Designing a nanobody against PTS glucose transporter subunit IIA

The nanobody covers a patch of the PTS glucose transporter subunit IIA from Ancrocorticia populi where a helix runs into a glycine-containing loop, beside strands bearing a lysine and an aspartate.

Target: MRNPPAREILNLGVFQSGEVMALTDKNNDPQAGEPANTIEVASPLAGKVIPLAEIPDGDFSSGGLGAGVGIDPTSRTVVAPDDGEVLLAFPTGHGVGLRLDSGVELLIHVGIDTINMQGKGFTIAVAQGERVSAGQTLITFDTQAIVGAGFSPITPITITNQAQFVGVEQAAAGEVAQGEGLLRVTPRA

Starting nanobody: QVQLVESGGGLVQAGGSLRLSCAASGFIYRSDFLGWYRQAPGKEREFVAAISILTDITYYADSVKGRFTISRDNAKNTVYLQMNSLKPEDTAVYYCAVPRLRPKRDERRRMYWGQGTQVTVSS

Co-folded model of the target and the binder:
Amino acid sequence: MRNPPAREILNLGVFQSGEVMALTDKNNDPQAGEPANTIEVASPLAGKVIPLAEIPDGDFSSGGLGAGVGIDPTSRTVVAPDDGEVLLAFPTGHGVGLRLDSGVELLIHVGIDTINMQGKGFTIAVAQGERVSAGQTLITFDTQAIVGAGFSPITPITITNQAQFVGVEQAAAGEVAQGEGLLRVTPRA
Amino acid sequence: QVQLVESGGGLVQAGGSLRLSCAASGFIYRSDFLGWYRQAPGKEREFVAAISILTDITYYADSVKGRFTISRDNAKNTVYLQMNSLKPEDTAVYYCAVPRLRPKRDERRRMYWGQGTQVTVSS
């Protein structure tokens, strides 16, 4: 016997506008331009940013696949956020793992359970071991095919080697453009 | 258990308009979108439009883009499909559907479907 979760089917997006969500907002930095050892990870696609915990997949939302965010996409391409190397190219074309030259290892997974689409609606333009440049197209995807087959197009973007860093913070709120700063990674000193 | 009830179908002349409603009850499950699908006789069910419950981003099949508008009213747990400039090719049974909560063990995608509402567009 299973207890269902929340009681609202169409009333989930609980979010607060304003700066209350800045839990790191200690306001102890009076100097703008504080240290530049922060790594910014650009968004590989455009859309609305979803907090990690709201991703409709327990492995992602629990943080088990790394810190990060989800994006509900408004674009149909995934681009490399920075220069790097392809660590993994899913055979079905719905996901890619990158090692960015900054040292960040990134998993980009288009949609939820989309492995079950068996490659339909996805075109991957890169192979494992390939070097990529910032802005280079990695995946083209058909959002109509994803939603039409009954899958979520929400795209987790997670840092799989987060243990090598002090912290990962969301750098964008609300909407994000492709190439806009999405995550801020603090390396160890 | 989610229950979905479509209404608003009917007979309309080409160029006309209809507004479909999908009332949802038994909400208990997290869902990330609600979709409209249609099936004409002898054809496979096809996607029409969807709205993200989390973000309100809307998605449309190319065949209806610019003519159909999906929207929702959270206070009534209702999603609407406004269908304008209707064509005989739009004749079908229209279904609303939401994805089921996905258990980790279940690899098959499943949807909760409504019973459907008939739309007939005469030339």

All structures and binding changes here are computed, reflecting how a model rates each variant's interface, and none is measured. Numbering is sequential along each chain, without an antibody scheme. Each round mutates the parent sequence, the best design so far.

Round 1. What does T55L in CDR2 do? Result: the modelled interaction gets much weaker. Binder Thr55 hydrogen-bonds to target Asp72 and, through its backbone, to target Lys48. Leucine is larger and has no hydroxyl, which probably suits this polar spot poorly. The variant cannot be placed reliably.

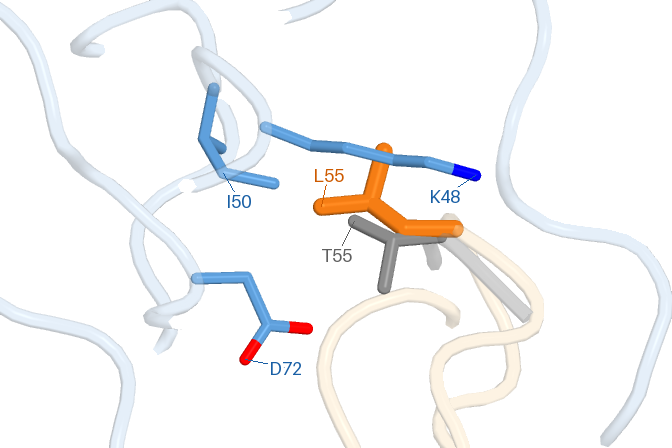
T55L overlaid on the parent pose near target Lys48, Ile50 and Asp72, with the old side chain gray, the new one orange and target residues blue. Only one of the repeated predictions is pictured each time, with dashes for its possible hydrogen bonds; a bond that most other predictions lack is treated as absent in the text.

Round 2. How does S31R/I53S/R109Y, touching all three CDRs, fare? Result: the predicted interaction weakens, and the pose is uncertain. Binder Ser31 and Ile53 have no steady contacts, whereas Arg109 hydrogen-bonds to the target's Ala149 backbone and lies against Ala149 and Phe151. Losing that arginine is a plausible cause, though not isolated here.

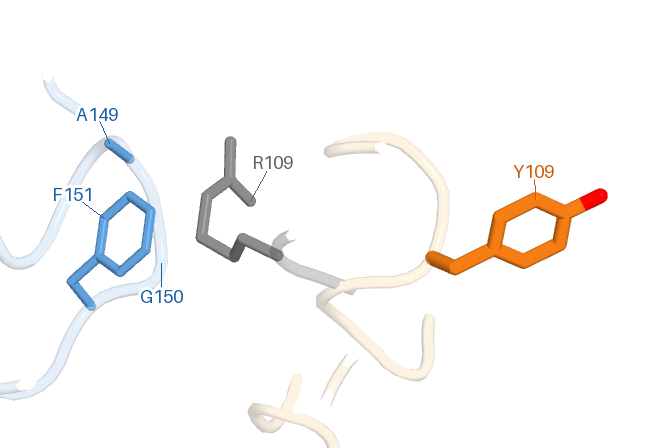
R109Y overlaid on the parent pose beside target Ala149, Gly150 and Phe151.

Round 3. What follows from F27W/F33A/R109I in CDR1 and CDR3? Result: a much weaker modelled interaction, with no dependable pose. Binder Phe27 makes no lasting contact, but Phe33 covers target Val147, Gly150, Phe151 and Ser152. Alanine offers far less surface and isoleucine lacks Arg109's hydrogen-bonding group, so either could contribute.

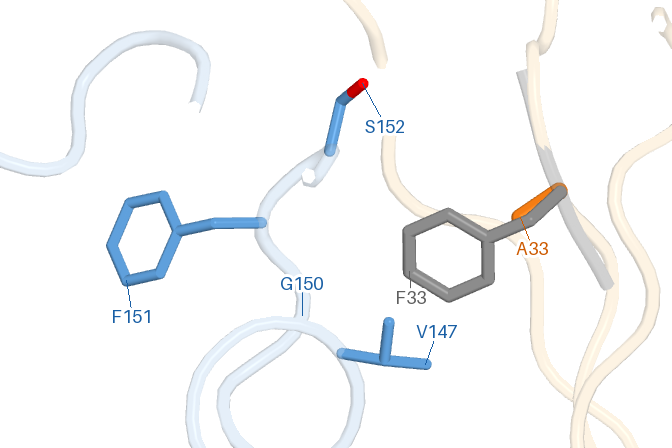
F33A with target Val147, Gly150, Phe151 and Ser152.

Round 4. What about I57E/R105Y, in CDR2 and CDR3? Result: the modelled interaction gets far weaker. Binder Ile57 rests on target Lys48, Asp72 and Thr74, so glutamate may bring an unwelcome negative charge near Asp72. Tyrosine removes the like-charge pairing of binder Arg105 with target Arg2, but no trustworthy pose shows what it does instead.

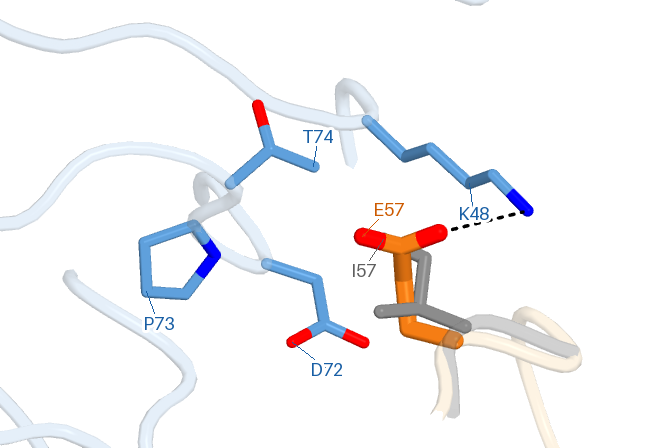
I57E with target Lys48, Asp72, Pro73 and Thr74.

Round 5. Does F27Y/S31N/P99T, in CDR1 and CDR3, change anything? Result: the modelled interaction stays about the same. Binder Asn31 reaches target Pro56, Thr99 settles against target Gly150, which proline only grazes, and Tyr27 stays clear. As the pose shifts, binder Asp32 leaves target Pro56 and Ser152, so gains and losses may cancel. The parent sequence stays.

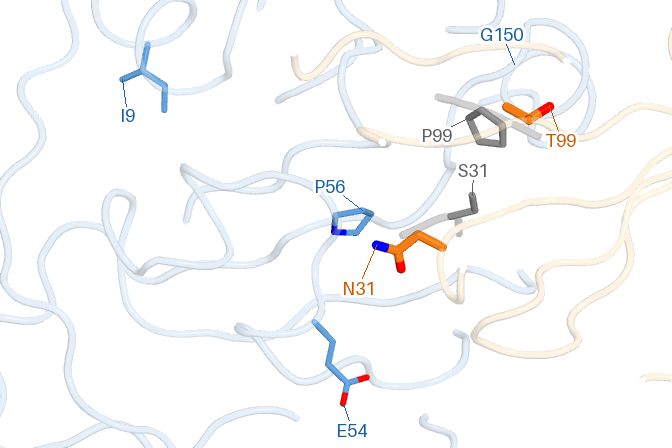
S31N/P99T with target Glu54, Pro56 and Gly150.

Round 6. How does S52R/R105L/R109H, in CDR2 and CDR3, compare? Result: the predicted interaction is weaker and the placement unreliable. Binder Ser52 hydrogen-bonds to target Asp72, and arginine, despite its complementary charge, may be too long there. The binder also gives up the arginines facing target Arg2 and Ala149, so the cause is unresolved.

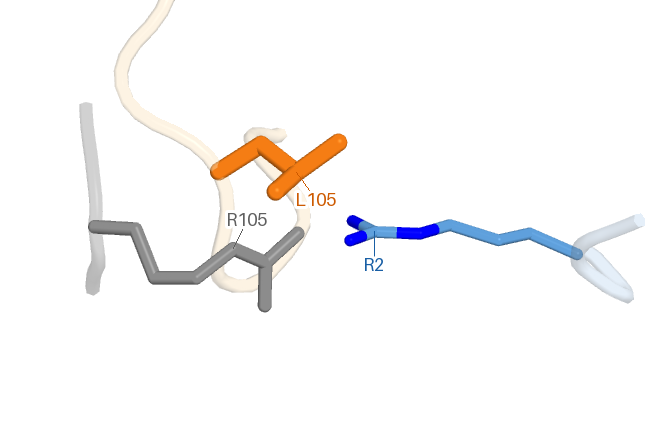
R105L overlaid on the parent pose beside target Arg2.

Round 7. What happens with P99L/R105Y in CDR3? Result: the modelled interaction weakens sharply, leaving no credible pose. Binder Pro99 only brushes target Gly150, but its ring may shape the loop. Tyrosine again replaces the arginine beside target Arg2. Both rounds containing R105Y fare badly, though neither tests it alone.

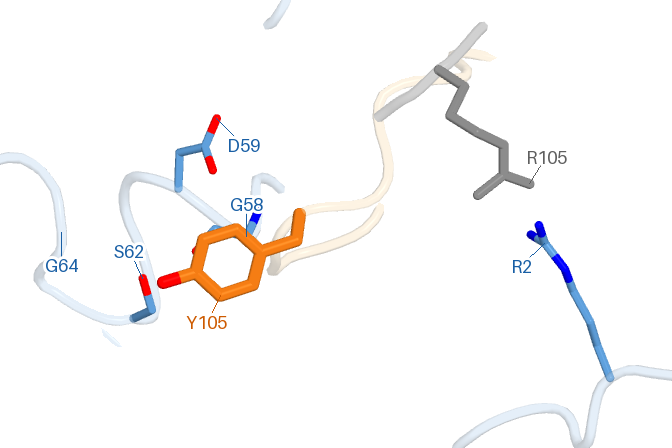
R105Y overlaid on the parent pose near target Arg2, Gly58 and Asp59.

Round 8. What is the effect of R102H in CDR3? Result: essentially no change in the modelled interaction. The pose moves, but neither arginine nor histidine touches the target steadily, which may explain the tolerance. The mutation is not kept.

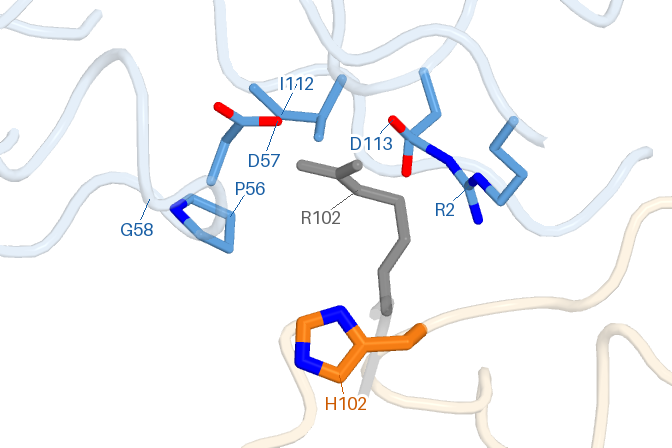
R102H with target Arg2, Pro56 and Asp113.

Round 9. Where does F33I/P99R/R105N, in CDR1 and CDR3, lead? Result: to a weaker modelled interaction and a doubtful pose. The binder loses its aromatic ring over target Val147 and Phe151, gains a long charged side chain near target Gly150, and loses the arginine beside target Arg2. These effects cannot be separated.

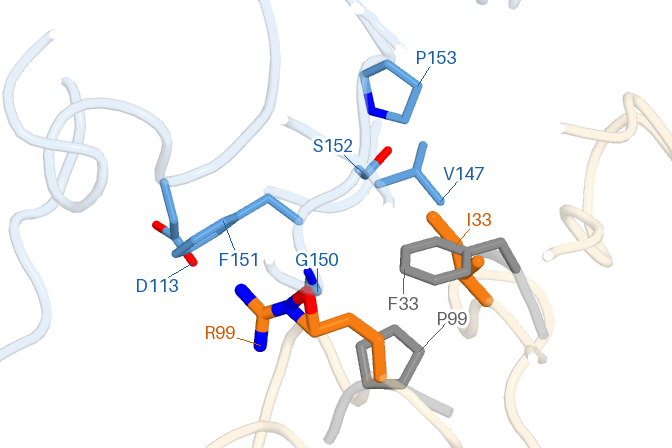
F33I/P99R with target Val147, Gly150, Phe151 and Ser152.

Round 10. What does I53S in CDR2 do alone? Result: the predicted interaction holds about level. Neither side chain has a lasting contact. In a shifted pose, binder Arg109 gains a hydrogen bond to the target's Gly150 backbone and stops resting on Ala149. I53S is not kept, but it seems an unlikely cause of the loss in round 2.

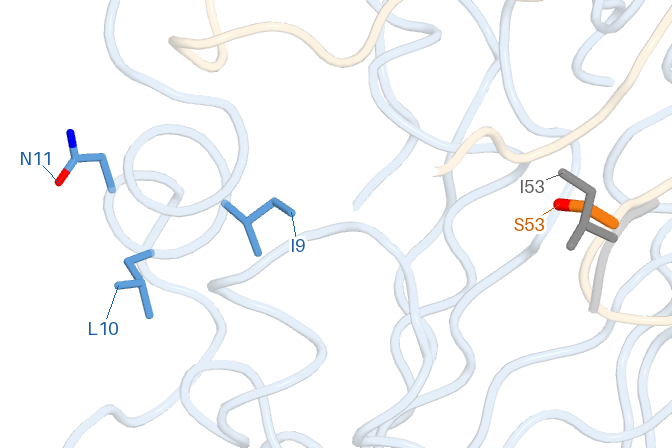
I53S with target Ile9, Leu10 and Asn11.

Round 11. How does D32S/S52L/P99E, spanning the three CDRs, perform? Result: the modelled interaction becomes much weaker, without a reliable pose. Binder Asp32 touches target Pro56 and Ser152, and Pro99 skims target Gly150. Leucine cannot reproduce binder Ser52's hydrogen bond to target Asp72 and may crowd the site, but any of the three mutations could matter.

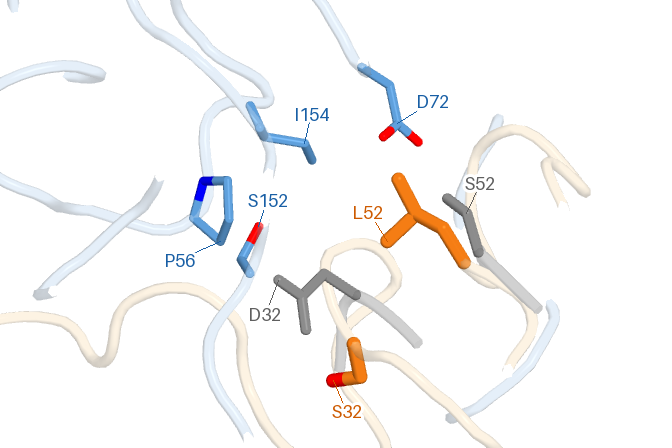
S52L/D32S overlaid on the parent pose near target Pro56, Asp72 and Ser152.

Round 12. What comes of R109L alone in CDR3? Result: the modelled interaction gets weaker, and the pose is uncertain. Leucine remains hydrophobic enough to lie against target Phe151, but its side chain cannot hydrogen-bond to the Ala149 backbone. Arginine's reach and polar tip probably both count, which also fits rounds 2, 3 and 6.

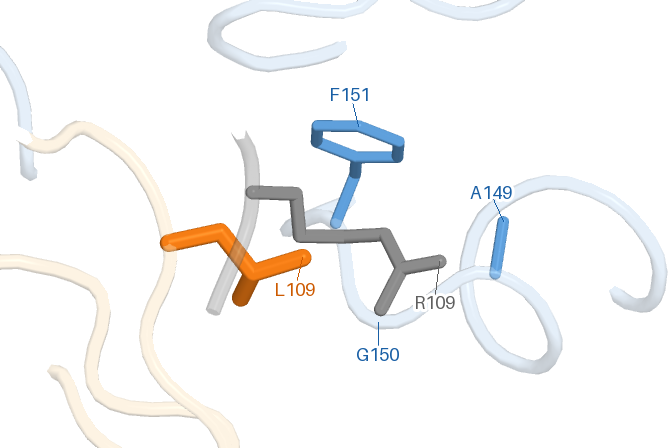
R109L with target Ala149, Gly150 and Phe151.

Round 13. What does L101Q in CDR3 bring? Result: the modelled interaction gets much stronger. Neither leucine nor glutamine contacts the target steadily, so direct contacts do not explain it. The pose shifts: binder Ser31, Leu54 and Glu107 meet target Pro56, Ile50 and Gln118, respectively, while binder Asp32 loses its contacts and Phe33 leaves target Phe151. The polar residue may favor a different loop arrangement. This variant becomes the parent sequence.

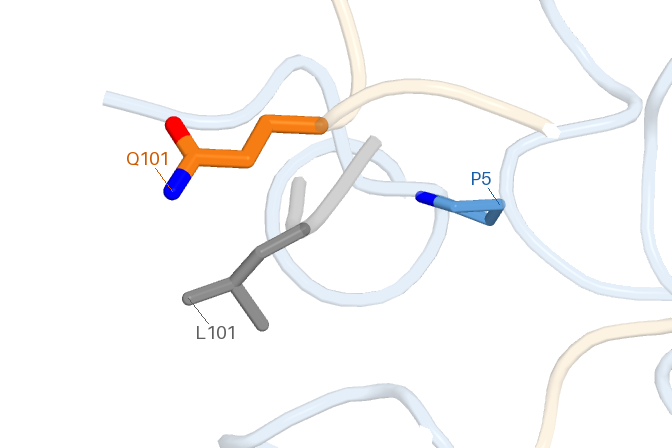
L101Q with target Pro5.

Round 14. How does F33I/I57S/K104S, one mutation per CDR, fare? Result: the predicted interaction strengthens. Binder residue 33 moves from target Val147 and Gly150 to Ser152. Ser57 exchanges isoleucine's packing for a hydrogen bond to target Asp72, while binder Ser52 loses its own. Residue 104 trades contact with target Met1 for a backbone hydrogen bond to target Asn116. A small hydroxyl plausibly suits Asp72, but the credit is shared, and all three mutations carry forward.

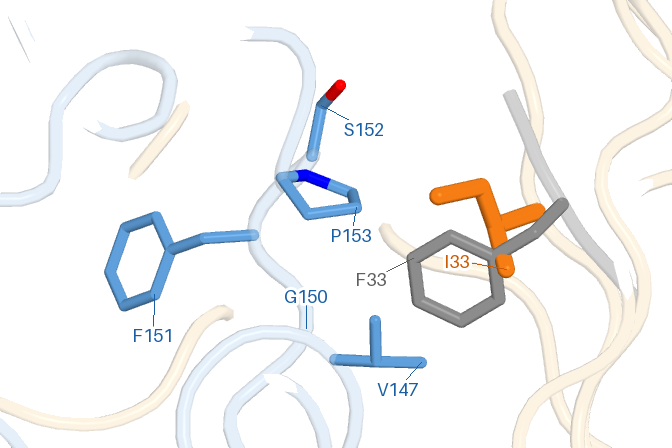
F33I with target Val147, Gly150 and Ser152.

Round 15. What about P99H/P103L/R108K in CDR3? Result: the modelled interaction is roughly unchanged. In a shifted pose, binder His99 adds target Val147 to its Gly150 contact, and Leu103 newly meets target Pro56 and bonds backbone to backbone with Gly58. Lys108, however, loses arginine's hydrogen bond to the target's Gly148 backbone, and binder Arg109 loses its backbone bond to target Ala149. The changes may offset one another, and none is kept.

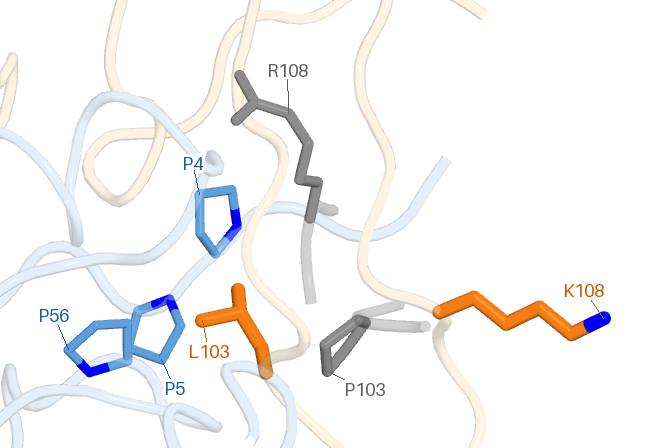
P103L/R108K near target Pro4, Pro5 and Pro56, with the old binder overlaid on the new pose.

Round 16. What follows from Y29R/P103L, in CDR1 and CDR3? Result: a stronger modelled interaction. Binder residue 29 has no steady contact before or after, while Leu103 lies against target Arg2 and Asp113, where proline makes no lasting contact. That packing may help, though Y29R could act indirectly. The gain comes despite binder Lys65 nearing the like-charged target Arg76. Both mutations join the parent sequence.

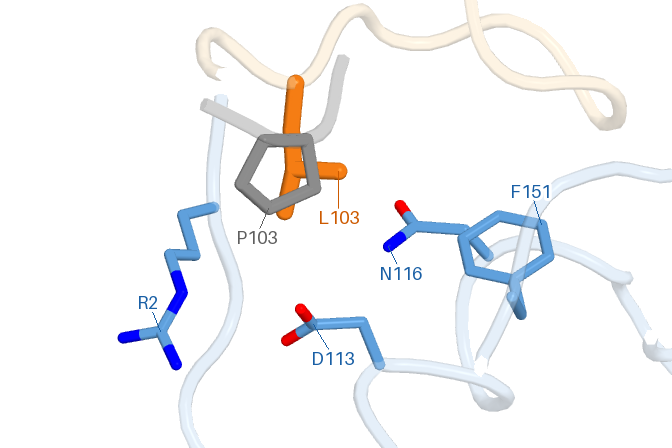
P103L with target Arg2, Asp113, Asn116 and Phe151.

Round 17. How does T55E/R105F/R109F, in CDR2 and CDR3, turn out? Result: the modelled interaction gets much weaker, with no convincing pose. Glutamate replaces binder Thr55's hydroxyl with a negative charge beside target Asp72. Phenylalanines replace Arg105, which only grazes target Met1 and Gln118, and Arg109, which lies along target Ala149 to Phe151. Earlier single mutations make positions 55 and 109 the likelier causes.

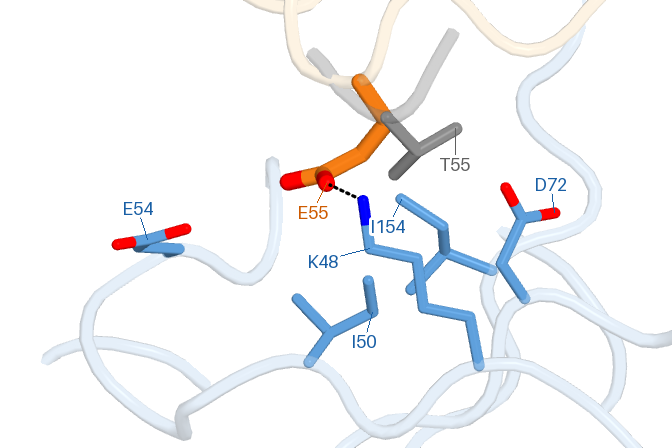
T55E with target Lys48, Ile50 and Asp72.

The best design comes from round 16 and carries Y29R/F33I/I57S/L101Q/P103L/K104S. Its modelled interaction is much stronger than the starting design's, and its interface is predicted with confidence.

Final nanobody: QVQLVESGGGLVQAGGSLRLSCAASGFIRRSDILGWYRQAPGKEREFVAAISILTDSTYYADSVKGRFTISRDNAKNTVYLQMNSLKPEDTAVYYCAVPRQRLSRDERRRMYWGQGTQVTVSS

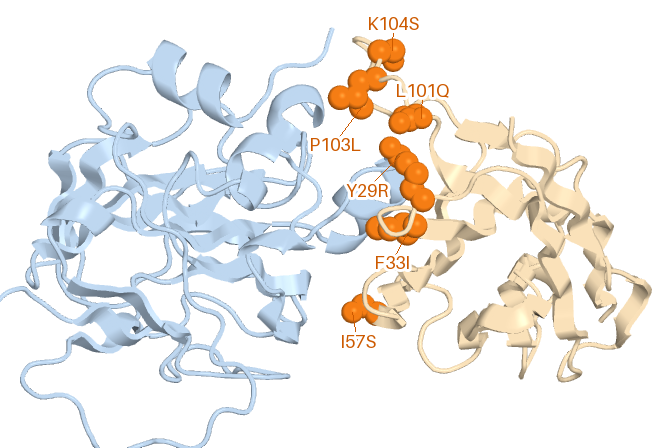
The final complex, with the target pale blue, the binder pale orange and side chains differing from the start as orange spheres.

Around target Asp72, the predictions favor hydroxyl side chains: binder Thr55, Ser57 and Tyr59 all hydrogen-bond to it. Along the target's helix, binder Tyr37, Phe47 and Tyr59 supply aromatic packing on Val147 or Gly148, while Tyr60 and Asp62 hydrogen-bond to Gln144. These framework and aromatic contacts are never tested by mutation.

The target's Gly148 to Phe151 stretch appears to suit long, polar side chains, with binder Arg108 and Arg109 packing there and bonding to its backbone. At the edges, binder Arg30 and Glu107 form salt bridges with target Glu54 and Lys120, and Leu103 adds packing. Glutamine is favored over leucine at binder position 101, even without a direct contact.

The predictions argue against leucine at binder position 55 and against replacing Arg109. Less certainly, since these mutations come only in combinations, they disfavor replacing Arg105, enlarging Ser52 or placing acidic side chains beside target Asp72.